Scientist: The binder covers a mostly helical face of its target, a HEPN AbiU2-like domain-containing protein from Microbacteriaceae, where hydrophobic side chains mix with charged and polar ones.

The target sequence is MIIATVVIERRRQNRESIKTDLDLIAAIASLNYELKTLVLRLVEAPSDRAIWHKYLALVLWQVLEELPSLLGTDLQDEGKNFKNAVKGIRKDRAFMEELKQIRNGVAAHLSLTKVGPGRVEWSFDSIVNNALGEPAVLTTLVMRATEVSTAVHQLGSSLIRKHITLFPGANV

The starting binder, two helices joined by a loop, is MKSKLKKLLKLFLEEFDKLFKVIRSLDFDTDDPEEISKGLKKLYNSFKNLEKIWNKLKKIIKKIFS

Co-folded model of the target and the binder:
């Protein structure tokens, strides 16, 4: 009786854990898609690099600055592994400041578009085109975005694997 | 290289479409642990398939930007 009750409650708790994490896994899959697609567009479509650079900076900021806070205490091991994987990039203040300036430039362009589109387009194009005129800056962006997107993929995989160990099936 | 990149990109986007279809099809309200395990394995296999394609794409990206 008591042993059966403990087993039933443990199974219910495991089901609730995967339901909670499924939304997070779906969000991670979406970020994984966006990062990898934007990197590949930067590589494939050189005539539109200013647009892809802009969107990639936005998604990189979300992943590097915002995603770690969503991992919470319930995901300590998986979250710690992800934070460690991106730690070296997050510590590069010049790189992070560049992402922030590009992100803020997009927000400023949206505000100035409401006021005067000609001024907004000039300021926006100048900031992005100057950054892309330096081959080392483009290389750093692409290689780091590739590295970050790999870490996001591994985060998703580790969350799925966590729950596989809770439901081992017939192979246990 | 440009032709290989386009082919891999097409396969990659198709695998992401499959991944999102898998995510939308999951039902973890069942009491059957075998159904839960089967769903998790399907999701993990989709991530593994994407990883294989991404590893090939990473090599191409590294060549272009090395």
């Amino acid at each position: 009786m008591i042993i059966a009750t403990v087993v039933i409650e443990r199974r219910r708790q495991n089901r609730e854990s995967i339901k909670t994490d499924l939304d997070l896994i779906a969000a991670i899959a979406s970020l994984n898609y966006e990062l990898k697609t934007l990197v590949l567009r930067l590589v494939e479509a050189p005539s539109d690099r200013a647009i892809w650079h802009k969107y990639l900076a936005l998604v990189l900021w979300q992943v590097l600055e915002e995603l770690p806070s969503l991992l919470g205490t319930d995901l300590q091991d998986e979250g710690k592994n992800f934070k460690n994987a991106v730690k070296g990039i997050r510590k590069d203040r010049a790189f992070m400041e560049e992402l922030k300036q590009i992100r803020n430039g997009v927000a400023a362009h949206l505000s100035l578009t409401k006021v005067g589109p000609g001024r907004v387009e000039w300021s926006f194009d100048s900031i992005v085109n100057n950054a892309l005129g330096e081959p080392a800056v483009l290389t750093t962006l692409v290689m780091r975005a590739t590295e970050v997107s790999t870490a996001v993929h591994q985060l998703g995989s580790s969350l799925i694997r966590k729950h596989i160990t809770l439901f081992p099936g017939a192979n246990v | 290289m440009k032709s290989k990149l386009k082919k891999l990109l097409k396969l990659f986007l198709e695998e992401f479409d499959k991944l999102f279809k898998v995510i939308r099809s999951l039902d973890f309200d069942t009491d059957d642990p075998e159904e839960i395990s089967k769903g998790l394995k399907k999701l993990y296999n989709s991530f593994k398939n994407l990883e294989k394609i991404w590893n090939k794409l990473k090599k191409i990206i590294k060549k272009i930007f090395s």

What kind of evidence do we have?

Colleague: All the structures and outcomes are computed predictions, with no experimental check.

Scientist: Take E34R+E51A in the binder's second helix. E34 has no steady contact, while E51 touches target H153 and hydrogen-bonds to Q154. Is binding enhanced?

Colleague: No, it is predicted to be essentially unaltered, so we keep the starting design. R34 finds no partner and A51 still touches H153. The bond to Q154 seems dispensable.

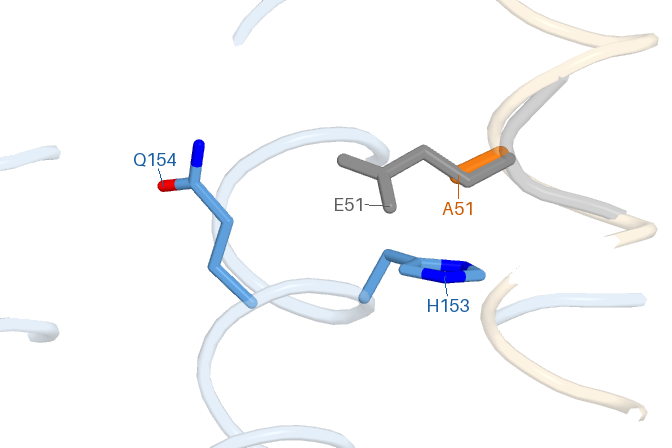
E51A beside target H153 and Q154, with the old side chain gray, the new one orange and target residues blue. Throughout, dashed lines are the polar contacts of just the one model drawn; the text counts only contacts that most of the models share.

Scientist: Binder F12, in the first helix, rests on target K36 and L40. The binder's own L40, in the second, meets target I18, H163, I164 and F167. Is F12Y+L40P tolerated without loss of affinity?

Colleague: No, predicted affinity falls. Y12 adds hydrogen bonds to target Y33 and T37, but P40 loses I18 and H163. Proline disrupts helices, making it the likelier cause.

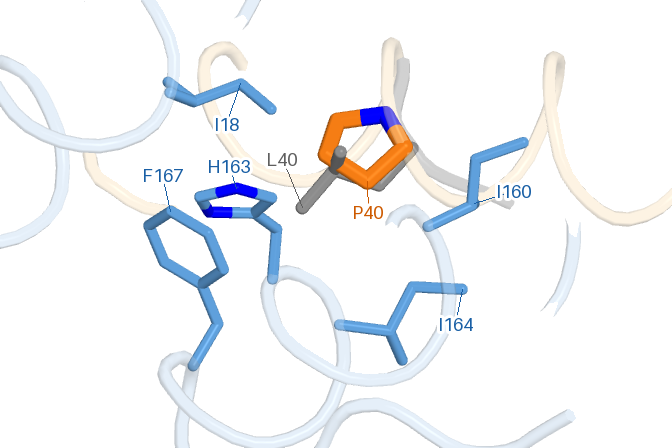
L40P near target I18, H163, I164 and F167.

Scientist: Binder L9 touches target L40. W54 lies against target K36, L40 and T146 and hydrogen-bonds to T150. Weaker or stronger with L9M+W54L?

Colleague: Much weaker, in the prediction. M9 keeps its contact and adds target R41, but L54 loses L40, T146 and the hydrogen bond. Leucine probably cannot span the space that tryptophan fills.

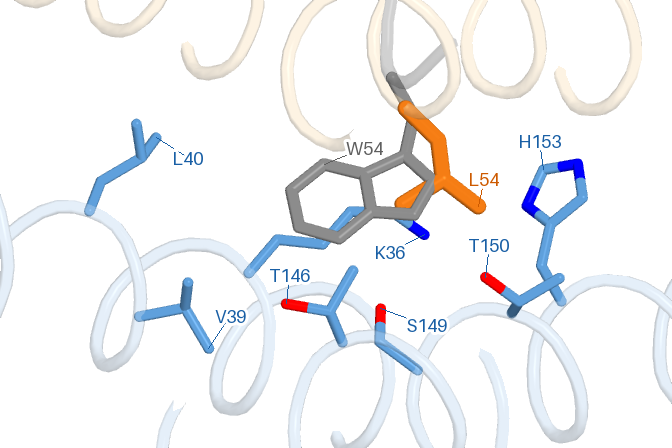
W54L among target K36, L40, T146, T150 and H153.

Scientist: Binder F20 covers target A29, S30 and Y33, and L57 touches target L40. Does F20L+L57Y bring stronger binding than the best design so far?

Colleague: No, modelled binding roughly matches it. L20 retains only Y33, while Y57 adds target V39. The changes may cancel, or both may be minor.

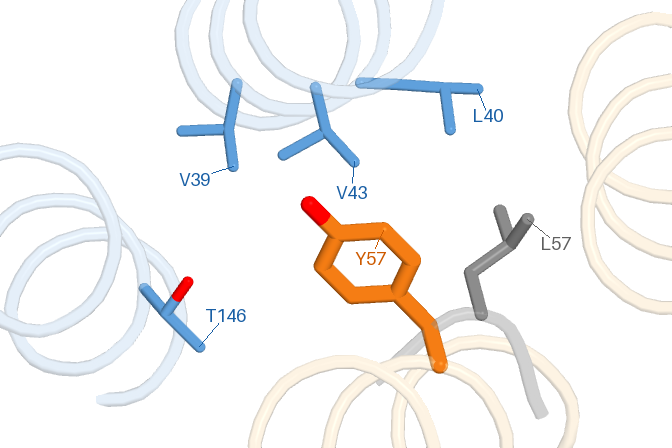
L57Y near target V39, L40, V43 and T146.

Scientist: Binder Y44 contacts target I160, R161 and I164, with a hydrogen bond to R161. F47 lies along target H153, G156, S157 and I160. Does Y44D+F47W enhance binding?

Colleague: Yes, predicted binding is enhanced, and this becomes the best design so far. D44 forms a salt bridge with R161. W47 extends to target I28, A29 and N32 and gains hydrogen bonds to H153. The larger ring plausibly ties two target helices together, though either mutation could drive the gain.

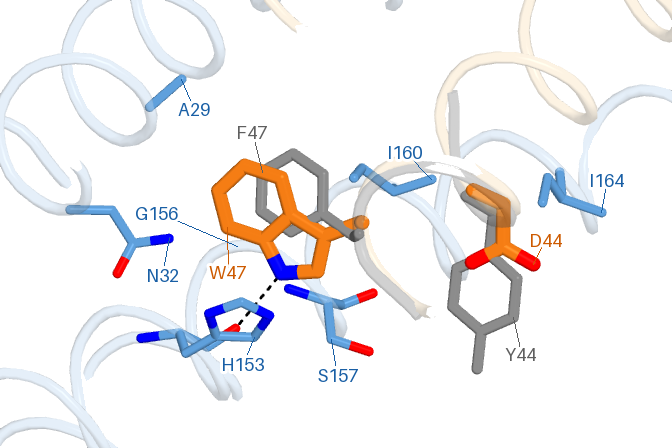
Y44D+F47W with target A29, N32, H153, S157, I160 and I164.

Scientist: Near the binder's C-terminus, I61 touches target L40, and F65 sits on target V43, L138, T139 and V142. Is I61A+F65R tolerated?

Colleague: No, a great deal of predicted affinity is lost. A61 touches V43 instead, R65 only grazes the patch, and binder W54 loses target T146 and T150. Removing two hydrophobic side chains may unsettle this end of the helix.

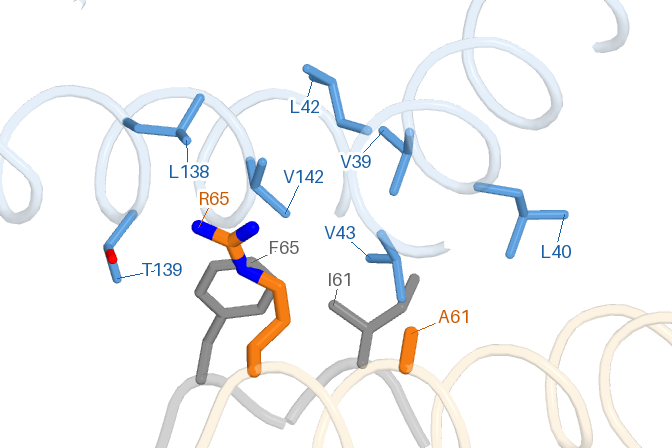
I61A+F65R facing target L40, V43, L138, T139 and V142.

Scientist: Binder L50 only brushes target H153, and F65 is on that same patch. Weaker or stronger with L50S+F65E?

Colleague: Neither, by the prediction. S50 makes no steady contact, while E65 hydrogen-bonds to target T139 and lies against V142 and M143. Apparently position 65 need not be hydrophobic.

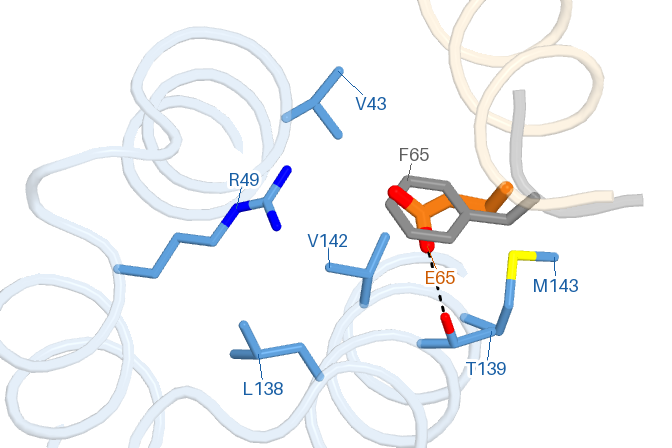
F65E near target T139, V142 and M143.

Scientist: Binder E34 now touches target A170, and I61 touches target L40. Does E34G+I61Y give stronger binding?

Colleague: No, computed binding weakens. Y61 spreads across target V39, L40, V43, V142 and T146, hydrogen-bonding to T146, but binder W54 loses T146 and T150. The tyrosine may displace it, and G34, now scarcely touching A170, may destabilize the helix.

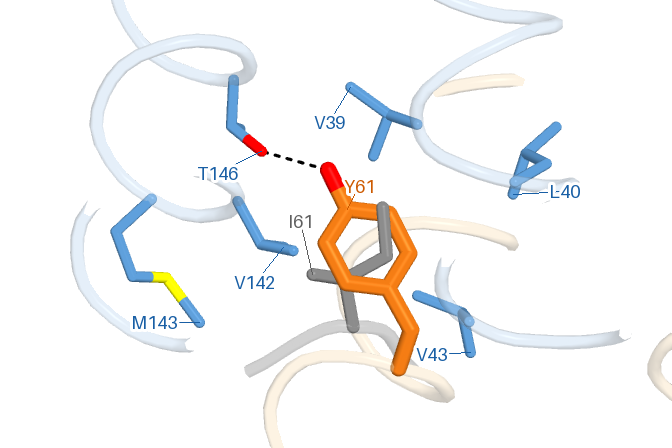
I61Y among target V39, L40, V43, V142 and T146.

Scientist: Binder I36 contacts target R15 and F167, and I61 has its contact with target L40. Is binding enhanced by I36V+I61M?

Colleague: No, it is predicted to diminish. The shorter V36 loses R15, while M61 adds target V39 and V43. Extra contacts at 61 again bring no overall gain, but I cannot separate the two mutations.

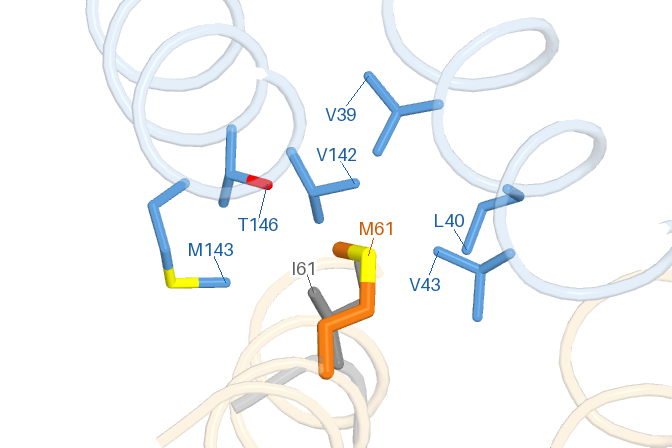
I61M near target V39, L40 and V43.

Scientist: Binder I23 touches target A26, and D31, in the loop, forms a salt bridge with target R15. Is I23Y+D31R tolerated?

Colleague: No, modelled affinity drops. Y23 hydrogen-bonds to target D23, but R31 loses the bridge, and neighboring binder residues lose contacts with target R15, I18 and K19. An arginine near R15 and K19 may be repelled, or the tyrosine may shift the loop.

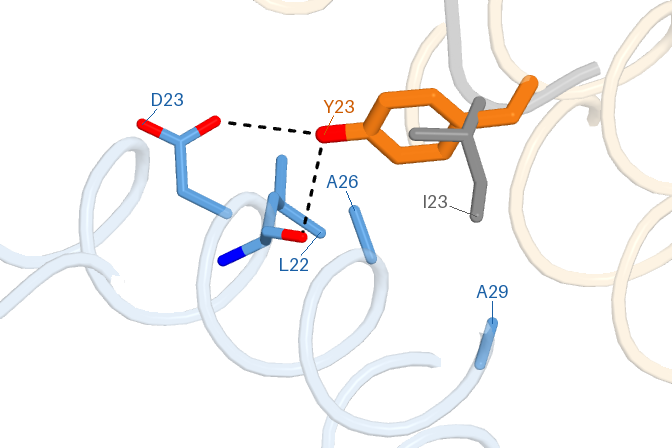
I23Y beside target L22, D23 and A26.

Scientist: Binder F16 rests on target N32 and Y33. P33, early in the second helix, barely reaches target R11 and F167. Weaker or stronger with F16N+P33D?

Colleague: Stronger, in the prediction, so this is now the best design so far. N16 keeps only Y33. D33 forms a salt bridge with target R15 and lies against F167, and binder W47 gains a hydrogen bond to target S157. The new charge pair is a plausible cause, though a smaller residue at 16 might also let W47 settle.

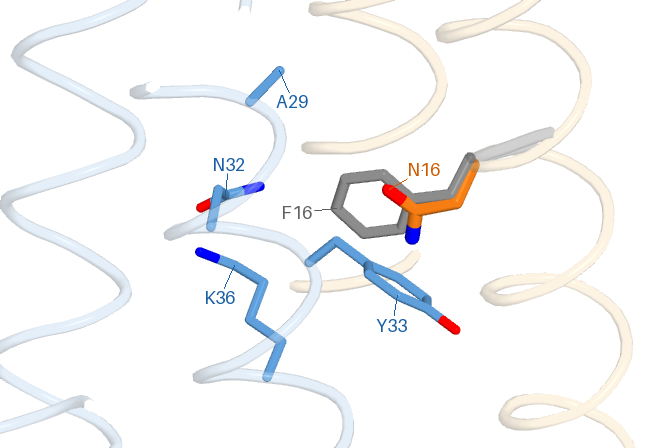
F16N near target A29, N32, Y33 and K36.

Scientist: Binder L5 touches target E44, and F65 covers target V43, L138, T139 and V142. Does L5Y+F65L strengthen binding?

Colleague: No, predicted binding stays level. Y5 adds target L40 and V43, while L65 meets T139, V142 and M143. Both ends of the binder seem accommodating.

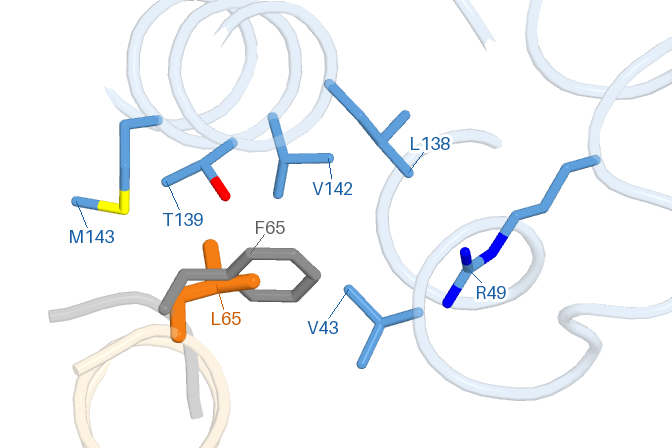
F65L near target T139, V142 and M143.

Scientist: Consider F20V+W54Q. Binder F20 covers target A29, S30 and Y33, and W54 spans target K36, L40, T146 and T150. Is binding enhanced?

Colleague: No, computed binding is diminished. V20 makes no steady contact. Q54 hydrogen-bonds to K36 and T150 but loses L40 and T146, suggesting that polar bonds cannot replace the ring's broad contact.

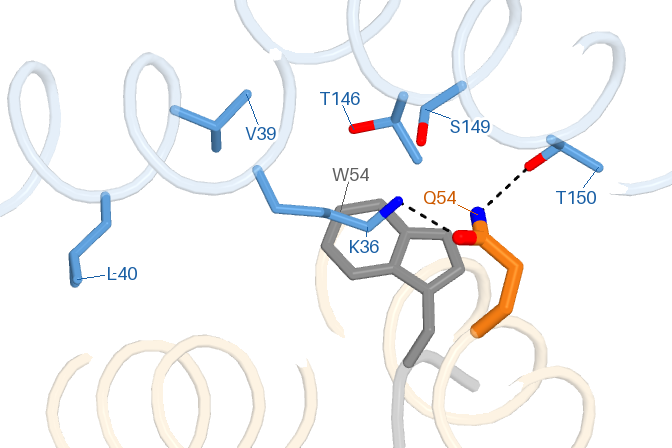
W54Q among target K36, L40, T146 and T150.

Scientist: With binder F20 on those same residues and E51 against target H153, is F20H+E51Y tolerated?

Colleague: Yes, with predicted affinity about unchanged. H20 keeps only target Y33, while Y51 adds T150 and a hydrogen bond to Q154. As with alanine at 51, that bond seems to matter little.

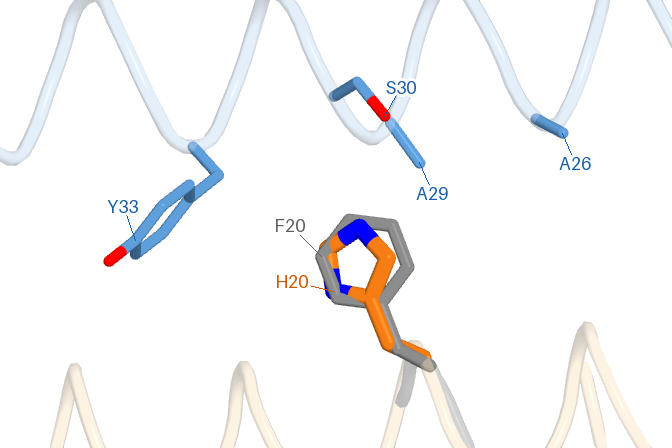
F20H near target A29, S30 and Y33.

Scientist: Binder L5 touches target E44, and D31 pairs with target R15. Weaker or stronger with L5Q+D31E?

Colleague: Neither, as modelled. Q5 has no steady contact, and E31 touches R15 without a salt bridge. Perhaps binder D33 is partner enough for that arginine.

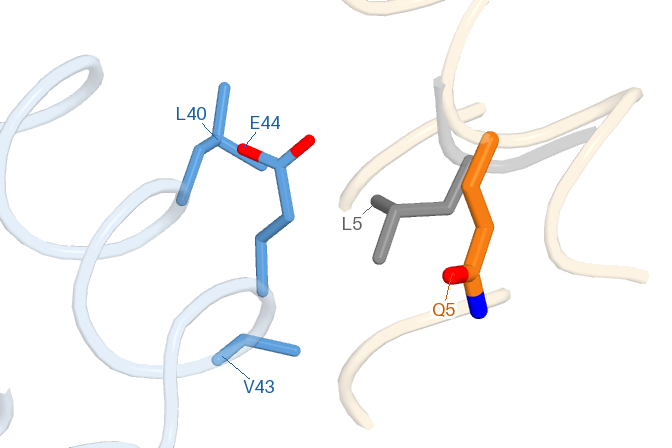
L5Q near target L40, V43 and E44.

Scientist: In the binder's loop, D29 and D31 form salt bridges with target K19 and R15, respectively. Does D29Y+D31Y bring stronger binding?

Colleague: No, predicted binding is comparable. Y29 leans on K19 and Y31 has no steady contact. Both bridges look expendable here, so losing one may not be what hurt I23Y+D31R, though that design lacked D33.

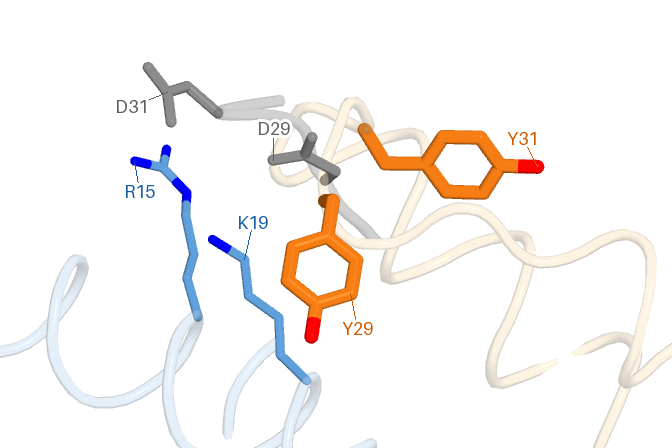
D29Y+D31Y beside target R15 and K19.

Scientist: Binder L9 touches target L40, and binder L40 meets target I18, H163, I164 and F167. Is binding enhanced by L9Y+L40V?

Colleague: No, it is essentially unaltered in the prediction. Y9 adds target E44 and a hydrogen bond to R41, while V40 loses only F167. A smaller hydrophobic residue seems workable at 40, which fits proline's problem being the backbone.

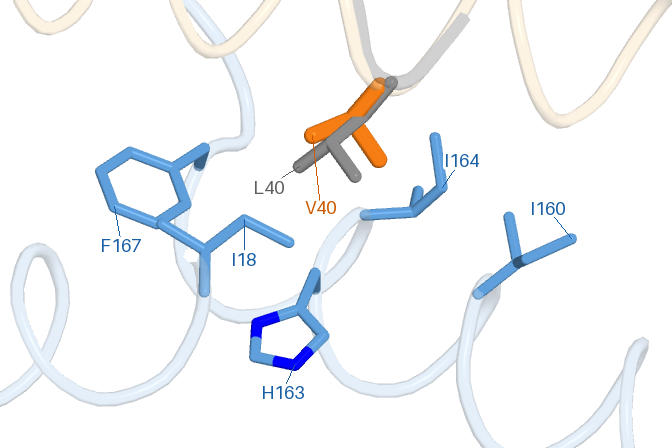
L40V near target I18, H163, I164 and F167.

Scientist: Binder F20 covers target A29, S30 and Y33. W47 reaches from target A29 and N32 across to H153, G156, S157 and I160. Is F20M+W47H tolerated?

Colleague: No, predicted affinity is lost. M20 keeps only A29. H47 still hydrogen-bonds to H153 and S157 but no longer reaches A29 or N32. Since position 20 accepts leucine and histidine, the smaller ring at 47 is the likelier cause.

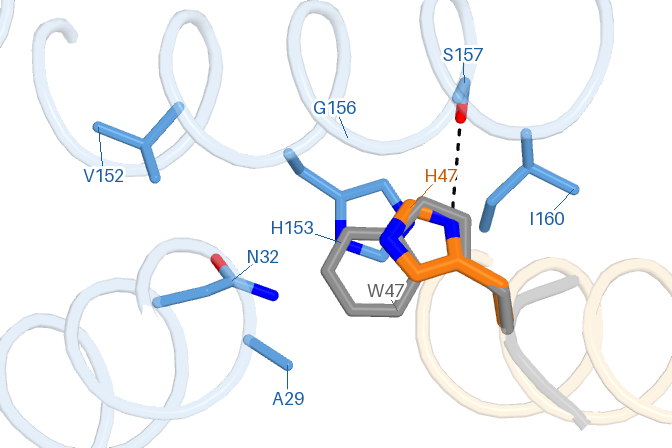
W47H among target A29, N32, H153, S157 and I160.

Scientist: Binder F20 has those same contacts, and K58 touches target T146. Weaker or stronger with F20V+K58R?

Colleague: Neither, as computed. V20 again has no steady contact, and R58 keeps T146. Unless R58 compensates, this points to W54Q as the trouble in F20V+W54Q.

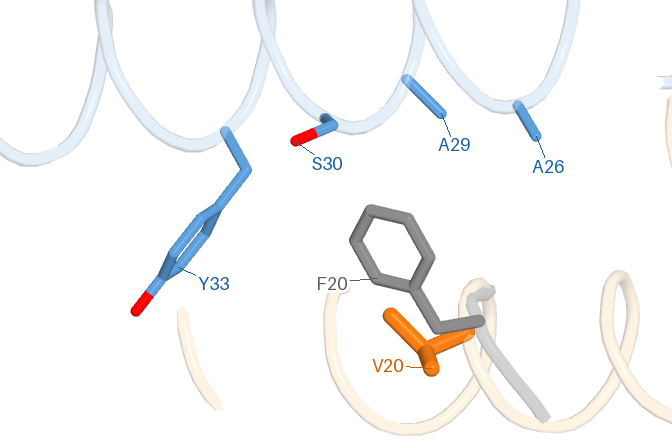
F20V near target A26, A29, S30 and Y33.

Scientist: Which design is best overall?

Colleague: The one carrying F16N+P33D+Y44D+F47W. It is predicted to bind far better than the start, with a confidently modelled interface, although the D44 salt bridge to target R161 does not persist.

Its sequence is MKSKLKKLLKLFLEENDKLFKVIRSLDFDTDDDEEISKGLKKLDNSWKNLEKIWNKLKKIIKKIFS

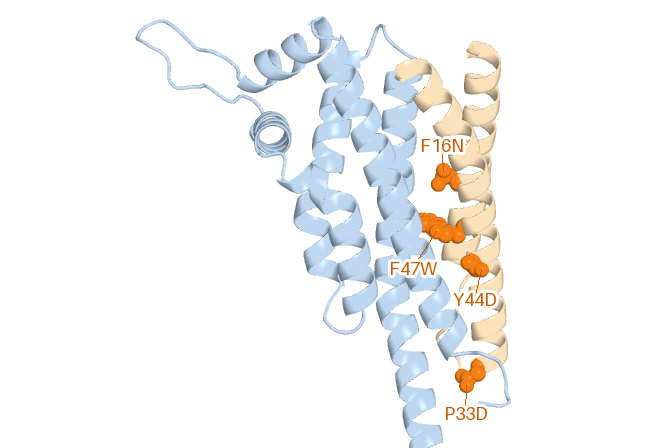
The final complex, with the target pale blue, the binder pale orange and the side chains that differ from the start as orange spheres.

Scientist: What does this target want from a binder?

Colleague: The predictions favor two tryptophans on the binder's second helix: W47 reaching from target A29 and N32 to H153 and I160, and W54 covering target K36, L40 and T146 while hydrogen-bonding to T150. They also favor an acidic residue at binder 33, facing target R15, and a hydrophobic one at 40, against target I18 and I164. N16 and D44 belong to the improved mutants, but their separate worth is unknown.

Isoleucine is the safest choice at binder 36 and 61, while 5, 20, 29, 51 and 65 accept varied side chains. The predictions argue against shrinking either tryptophan, putting proline at 40 or stripping hydrophobic side chains from 61 and 65 together, and more tentatively against arginine at 31. Because the mutations come in pairs, each of these assignments remains an inference.